# A minibinder on the helices and strand edge of ZapA

The surface this binder covers on ZapA, a cell division protein from an Oscillospiraceae bacterium, consists of a largely hydrophobic helical face, an exposed β-strand edge and a long helix leading away from both. The binder meets it with two helices and the loop between them.

Target: MNRNRVVLHICDMDFPVATDNPIDEVKALGAEIDEKMREILKSNSRISVTQAAILTALEYGEQSSKSGGNVDALRAQLSEYLHDSEESKLNLELVKRENASLKREIANLKSQLKGIL

Starting binder: MKNEEKIKKMMEIAEAIQELLSKIAGSPSSKIEIISPESPEEEIFYQLIAAILNFPFELKKKKK

This is the structural model for those sequences.
Amino acid sequence: MNRNRVVLHICDMDFPVATDNPIDEVKALGAEIDEKMREILKSNSRISVTQAAILTALEYGEQSSKSGGNVDALRAQLSEYLHDSEESKLNLELVKRENASLKREIANLKSQLKGIL
Amino acid sequence: MKNEEKIKKMMEIAEAIQELLSKIAGSPSSKIEIISPESPEEEIFYQLIAAILNFPFELKKKKK
């Protein structure tokens, strides 16, 4: 018996796959992956489909391993990658610098107020 | 970061995830193959989907 061919629909994309596994089980898993990815994309409007797929894969790994040290390390790497996005990193750094500047201004104003009183 | 560096880092993360899932399942065997990856970014995404698709079936084999 030759391998089964099925087209999965995940996040409005078509994935033509070849598999020895039962078509019904593969389709059910594809629908589960689609549901998980759509939830992640709704919660994180600035990430790509590929990044959502990474998070989905980590969820499956975490569910299968109660001591998920390797999963946590990969999540940290993914978080660093998302922060390394050039535009997002620049915006975040600008906000951090402004926050630090404002905190210094507040401290100076408080000092000036104590001096007046 | 350049696009090439972003793609390389994403490939490294995707490979680490495939390795992690294979270790948990106890088998690196892939029985589900995606037929049409044409670009590096699509290839990364397709590899991740294939790894996720294969993972539960490999777990079922371990449970007998």

All structures and outcomes here are computed, so every statement about binding is a prediction from a modelled interface. Each mutant is built on, and compared with, the best design so far, called the working design.

## The second helix and its neighbours

We begin with I52M+P56L. Binder Ile52 lies against the target's Ile33, Thr56, Ala57 and Tyr60, while binder Pro56 touches target Leu29. This mutant is predicted to gain affinity and becomes the working design. Met52 adds the target's Ala53, and Leu56 adds its Ile33 and Tyr60. Fuller packing may explain the gain, as may removing a proline from a helix.

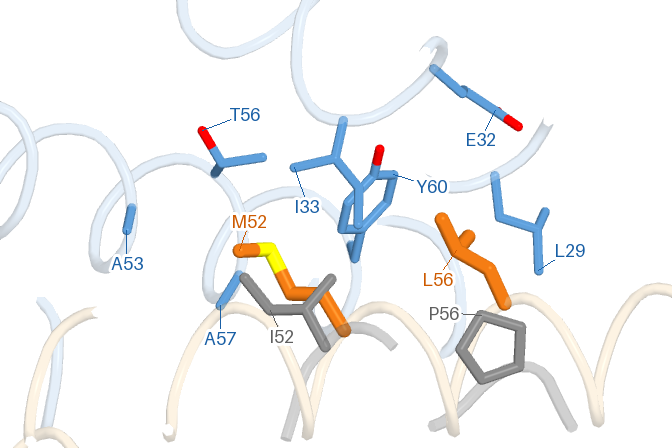
I52M+P56L, with old side chains gray, new ones orange and target residues, including Leu29, Ile33, Ala53 and Tyr60, blue. The close-ups each come from a single predicted structure, whose polar contacts are dashed; a bond that most other predictions lack is treated as absent in the text.

In I35G+M52E+L53F, binder Ile35 lies along the target strand, with a backbone hydrogen bond to Pro16. Met52 sits as just described, and binder Leu53 touches the target's Leu8, Leu29 and Ile33. Predicted binding stays put, and the mutant is set aside. Gly35 only grazes the strand, Glu52 hydrogen-bonds to the backbone of target Ala57, and Phe53 meets target Val26 and Leu29. Gains and losses may cancel.

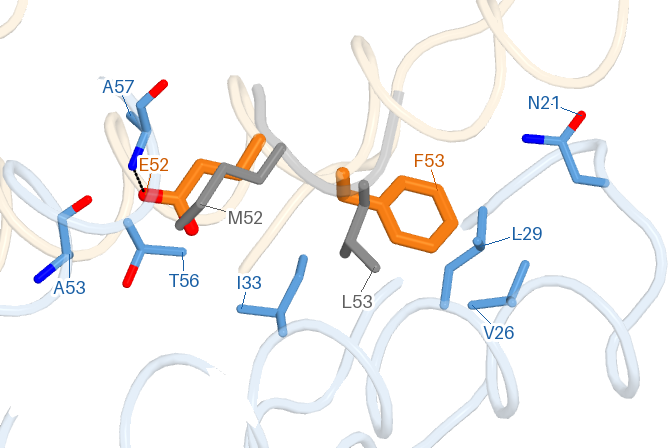
M52E+L53F beside target Val26, Leu29, Ile33 and Ala57.

K6I+L53E replaces binder Lys6, which rests on target Tyr81, and the same Leu53. In the model, this mutant performs worse than the working design. Ile6 finds no stable partner. Glu53 keeps leucine's neighbours and hydrogen-bonds to the backbone of target Gly30. Burying a carboxylate among hydrocarbon side chains is probably costly, though weaker contact with target Tyr81 could also contribute.

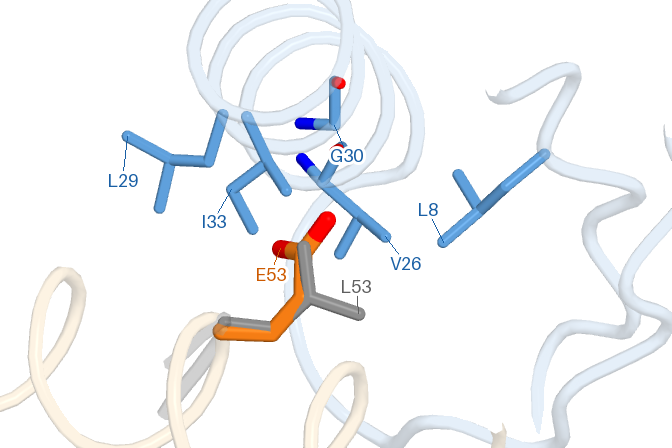
L53E among target Leu8, Leu29, Gly30 and Ile33.

F45M+F55V changes two binder rings: Phe45, nestled among the target's Met13, Phe15, Met37, Val49, Thr50 and Ala53, and Phe55, against its Tyr60 and Ser64. The pair is likely neutral for predicted binding and is not kept. Met45 retains all but Met37, while Val55 hardly reaches the target. New packing by binder Leu21, Leu56 and Leu59 may compensate.

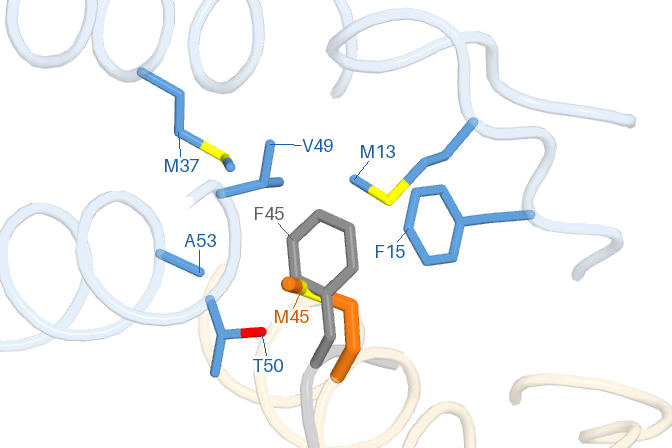
F45M with target Met13, Phe15, Met37 and Val49.

For K9R+L48M, binder Lys9 currently touches target Gln77, and binder Leu48 touches target Ala53 and Ile54. Upon mutation, the complex is predicted to form more readily, and both changes carry forward. Arg9 lies on target Tyr81 and forms a salt bridge with Asp84, while Met48 keeps leucine's partners. Arginine's reach is a plausible explanation, but neither mutation is tested alone.

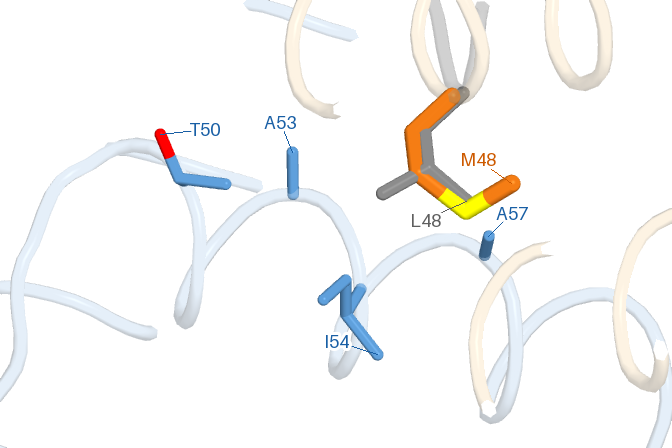
L48M beside target Thr50, Ala53, Ile54 and Ala57.

## The rim near target Thr50

E41D+E42L alters binder Glu41, which leans on target Thr50, and Glu42, which has no lasting contact. Should it be adopted, the target is expected to be held equally tightly, so the working design stands. Asp41 loses its partner, and Leu42 only brushes the target's Met13 and Thr50, apparently too lightly to matter.

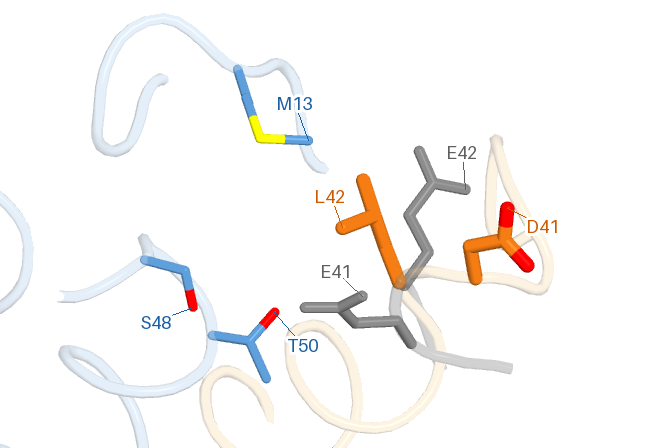
E41D+E42L near target Met13, Ser48 and Thr50.

E41R+E42Q revisits those glutamates, the first on target Thr50 and the second free. This mutant is predicted to keep the working design's affinity and is not adopted. Neither new side chain settles on the target. Even a charge reversal passes unnoticed, suggesting that these positions mostly face solvent.

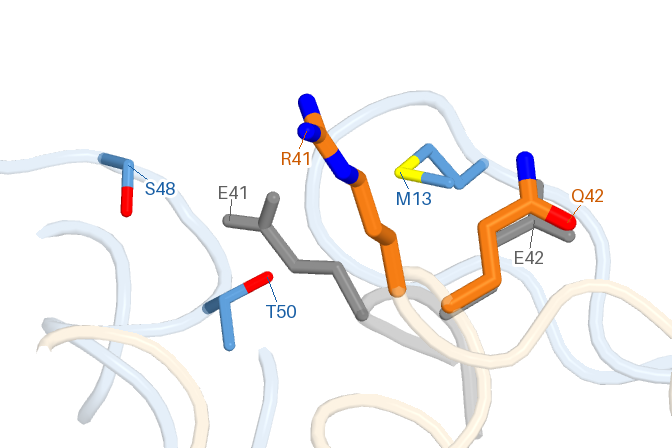
E41R+E42Q near target Met13, Ser48 and Thr50.

## The helical face around target Ala57

I17F+M52S changes binder Ile17, packed against the target's Ile54, Ala57 and Leu58, and Met52, which spans its Ile33, Ala53, Thr56, Ala57 and Tyr60. Predicted binding goes down. Phe17 trades target Ile54 for Leu74. Ser52 hydrogen-bonds to the backbone of target Ala57 but loses Ala53 and Thr56. Serine may leave a cavity that the longer glutamate did not, or the ring at 17 may fit poorly.

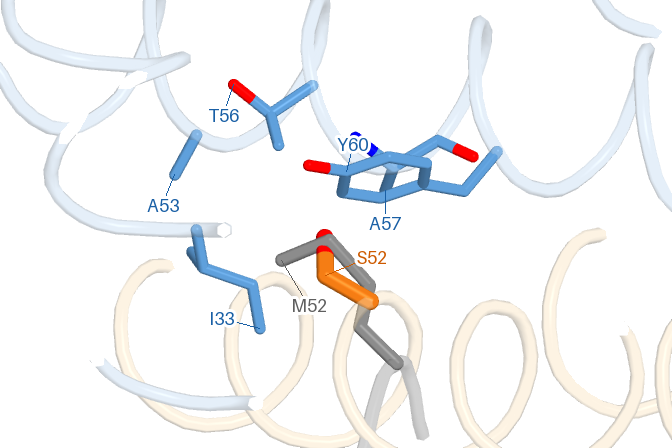
M52S with target Ile33, Ala53, Thr56, Ala57 and Tyr60.

I17V+Y46R+F55Y takes the same Ile17, binder Tyr46 on target Phe15, and binder Phe55 on target Tyr60 and Ser64. The mutant performs worse than the working design in the prediction. Val17 loses target Ile54, Arg46 still touches Phe15, and Tyr55 hydrogen-bonds to Ser64 and the Tyr60 backbone. Both replacements of Ile17 give up target Ile54, hinting that this contact matters, although arginine may also suit Phe15 less than a ring does.

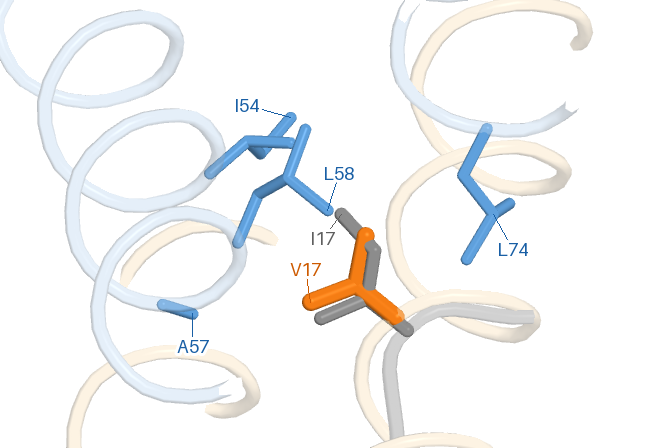
I17V with target Ile54, Ala57, Leu58 and Leu74.

## The strand edge and the long helix

E33L replaces binder Glu33, which forms a salt bridge with target Arg3 and pairs backbone to backbone with Ala18. It is likely neutral for modelled binding and is left behind. Leu33 loses the bridge but preserves the pairing. Exposed salt bridges compete with water, which may explain why this one seems dispensable.

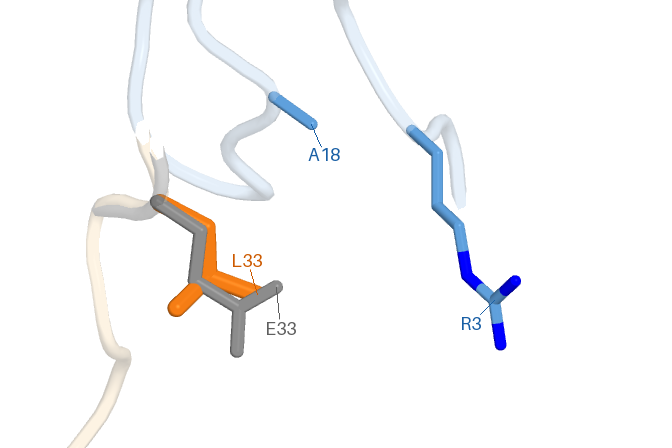
E33L beside target Arg3 and Ala18.

K6L acts on binder Lys6, now linked to target Tyr81 by a backbone hydrogen bond. Upon this mutation, the modelled complex forms more readily, giving a new working design. Leu6 packs against the target's Tyr81, Asp84 and Ser85. As the only mutation, it earns the credit, probably by covering more of the long helix. Isoleucine made no stable contact here earlier, so shape may count as well as hydrophobicity.

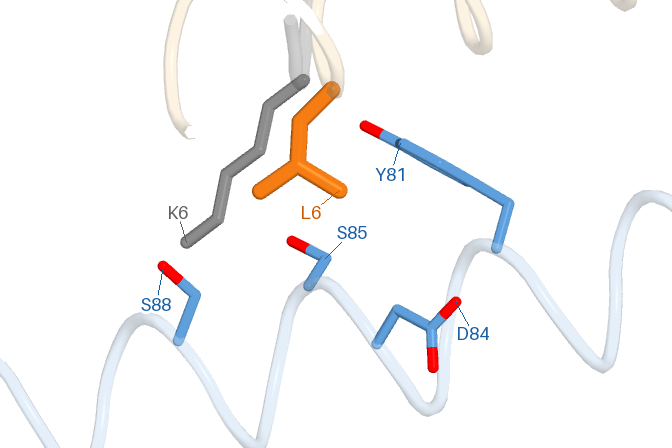
K6L with target Tyr81, Asp84, Ser85 and Ser88.

R9Y+M52K removes binder Arg9 from target Tyr81 and Asp84, and Met52 from its site between target Ile33 and Tyr60. Should it be adopted, the target is predicted to be held far more weakly. No reliable pose emerges, so new contacts cannot be read. Lysine may be hard to bury where glutamate found a backbone partner, and tyrosine cannot supply arginine's charge, but their effects cannot be separated.

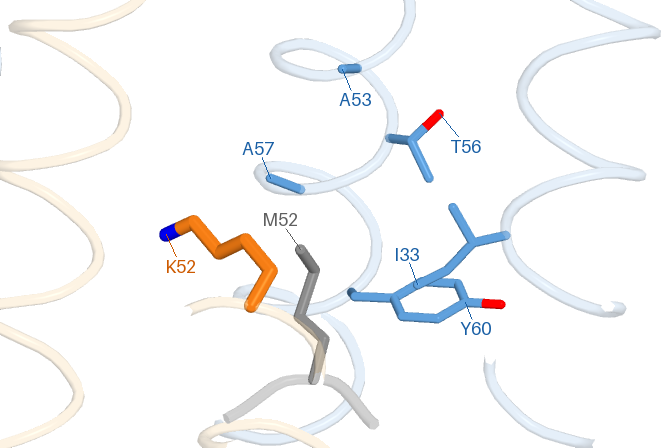
M52K with target Ile33, Ala53, Thr56, Ala57 and Tyr60.

In S30I+I32V+F55Y, binder Ser30 makes a backbone hydrogen bond with target Asn21, Ile32 touches target Val17 and Thr19, and Phe55 rests on target Tyr60. The mutant is predicted to gain affinity, and all three mutations are kept. Ile30 and Val32 both pack on target Val17, while Tyr55 hydrogen-bonds to the backbone of target Tyr60. The loop also slides along the strand: binder Lys31 now pairs with target Ala18, and Glu33 with Pro16. Both new loop residues are β-branched, which suits an extended chain. Since F55Y also appeared in a weaker mutant, the loop is an attractive but unproven explanation.

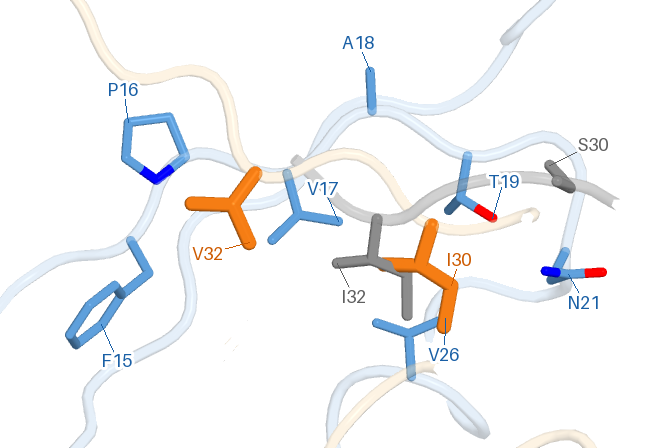
S30I+I32V near target Val17, Ala18, Thr19 and Asn21, with the old binder overlaid on the new pose.

E33Q probes binder Glu33 in its new place, where it bridges to target Arg5, pairs with Pro16 and touches Ala18. Predicted binding stays put, so glutamate remains. Gln33 hydrogen-bonds to target Arg5 and keeps the backbone pairing. As with leucine, the charge appears optional.

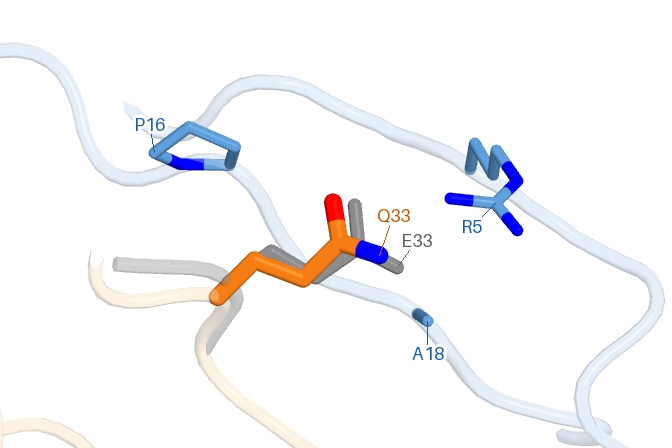
E33Q beside target Arg5, Pro16 and Ala18.

## Across both helices and the loop

I13E+I44E+K60L changes binder Ile13, against the target's Gln77, Leu78 and Tyr81; Ile44, against its Thr50 and Ile54; and Lys60, which touches its Leu29 and bridges to its Glu32. In the model, the mutant performs far worse than the working design. It has no dependable pose. Putting carboxylates into hydrophobic packing sites is a likely cause, though the lost salt bridge may add to it.

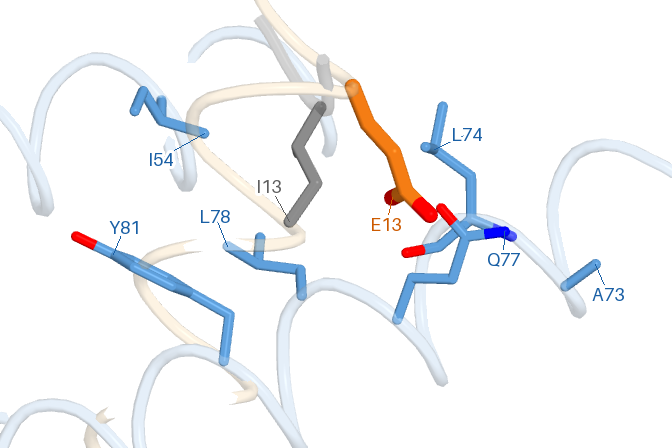
I13E near target Leu74, Gln77, Leu78 and Tyr81, with the mutant overlaid on the earlier design's pose.

R9K+S29T alters binder Arg9, on target Tyr81 and Asp84, and Ser29, hydrogen-bonded to target Thr19 and Asn21. The pair is likely neutral for predicted binding and is not retained. Thr29 preserves serine's bonds, while Lys9 loses the salt bridge and only skims target Glu80 and Tyr81. The Asp84 bridge thus looks less important than it first seemed.

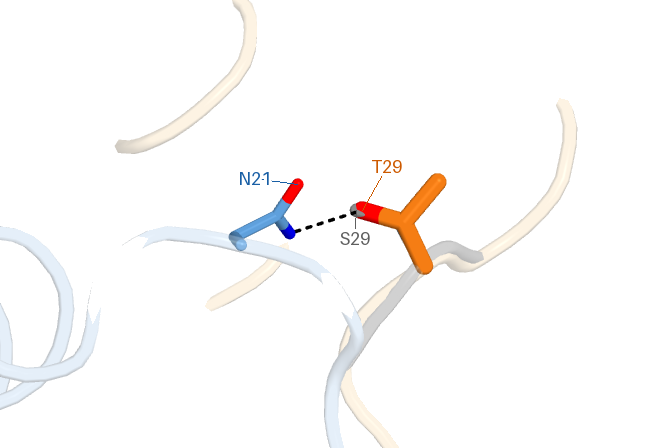
S29T beside target Asn21.

E41K+I49L changes binder Glu41, now hydrogen-bonded to target Ser48 and Thr50, and Ile49, packed on target Ile10 and Phe15. Upon mutation, the complex is predicted to form less readily. Lys41 keeps only the backbone bond to Thr50, Leu49 adds target Ile33, and binder Ser29 loses its hydrogen bonds. Position 41 tolerated substitution earlier, casting suspicion on leucine's shape, but Glu41 has since gained contacts, so the cause remains open.

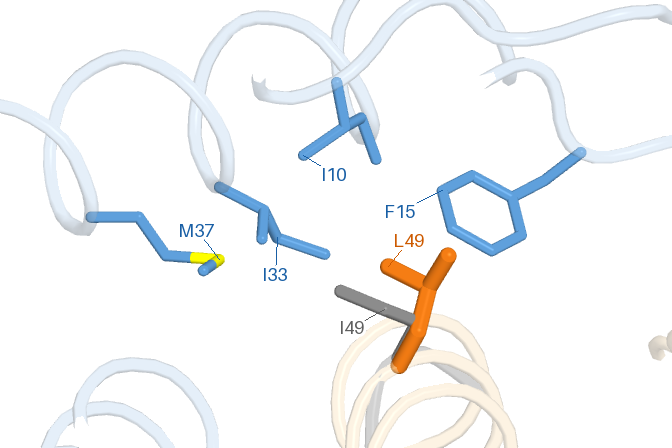
I49L among target Ile10, Phe15, Ile33 and Met37.

## The whole interface

The best design combines K6L+K9R+S30I+I32V+L48M+I52M+F55Y+P56L. It is predicted to bind far better than the start, with a confidently modelled interface.

Final binder: MKNEELIKRMMEIAEAIQELLSKIAGSPSIKVEIISPESPEEEIFYQMIAAMLNYLFELKKKKK

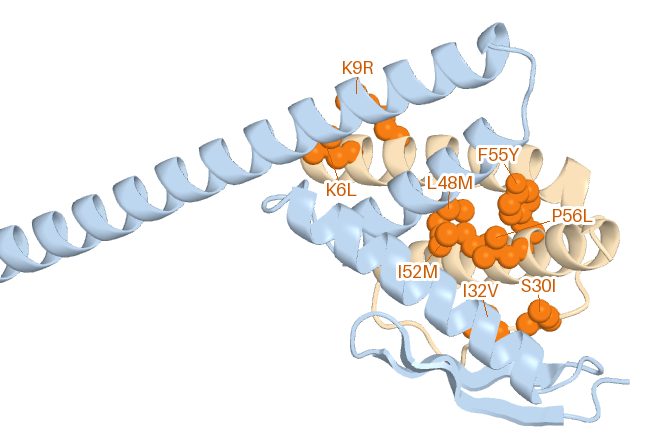
The final complex, with the target pale blue, the binder pale orange and side chains that differ from the start as orange spheres.

The predictions favor a hydrophobic second helix: Phe or Met at binder position 45 and Ile49 against target Phe15, Met48 against Ile54, and Met52, Leu53 and Leu56 around Ile33. Tyrosine at 55 offers both a ring and a hydrogen bond to target Tyr60. On the first helix, they favor Leu6, Arg9 or Lys9, and Ile13 along target Tyr81, with Ile17 reaching target Ile54. The loop does well with β-branched residues at 30 and 32 over target Val17 and with its backbone paired to the strand. Charge matters little at 33 and 42.

The predictions disfavor glutamate at binder positions 13, 44 and 53, serine or lysine at 52, and resizing Ile17. Each warning comes from a combined mutant, so it marks a risk without establishing a cause.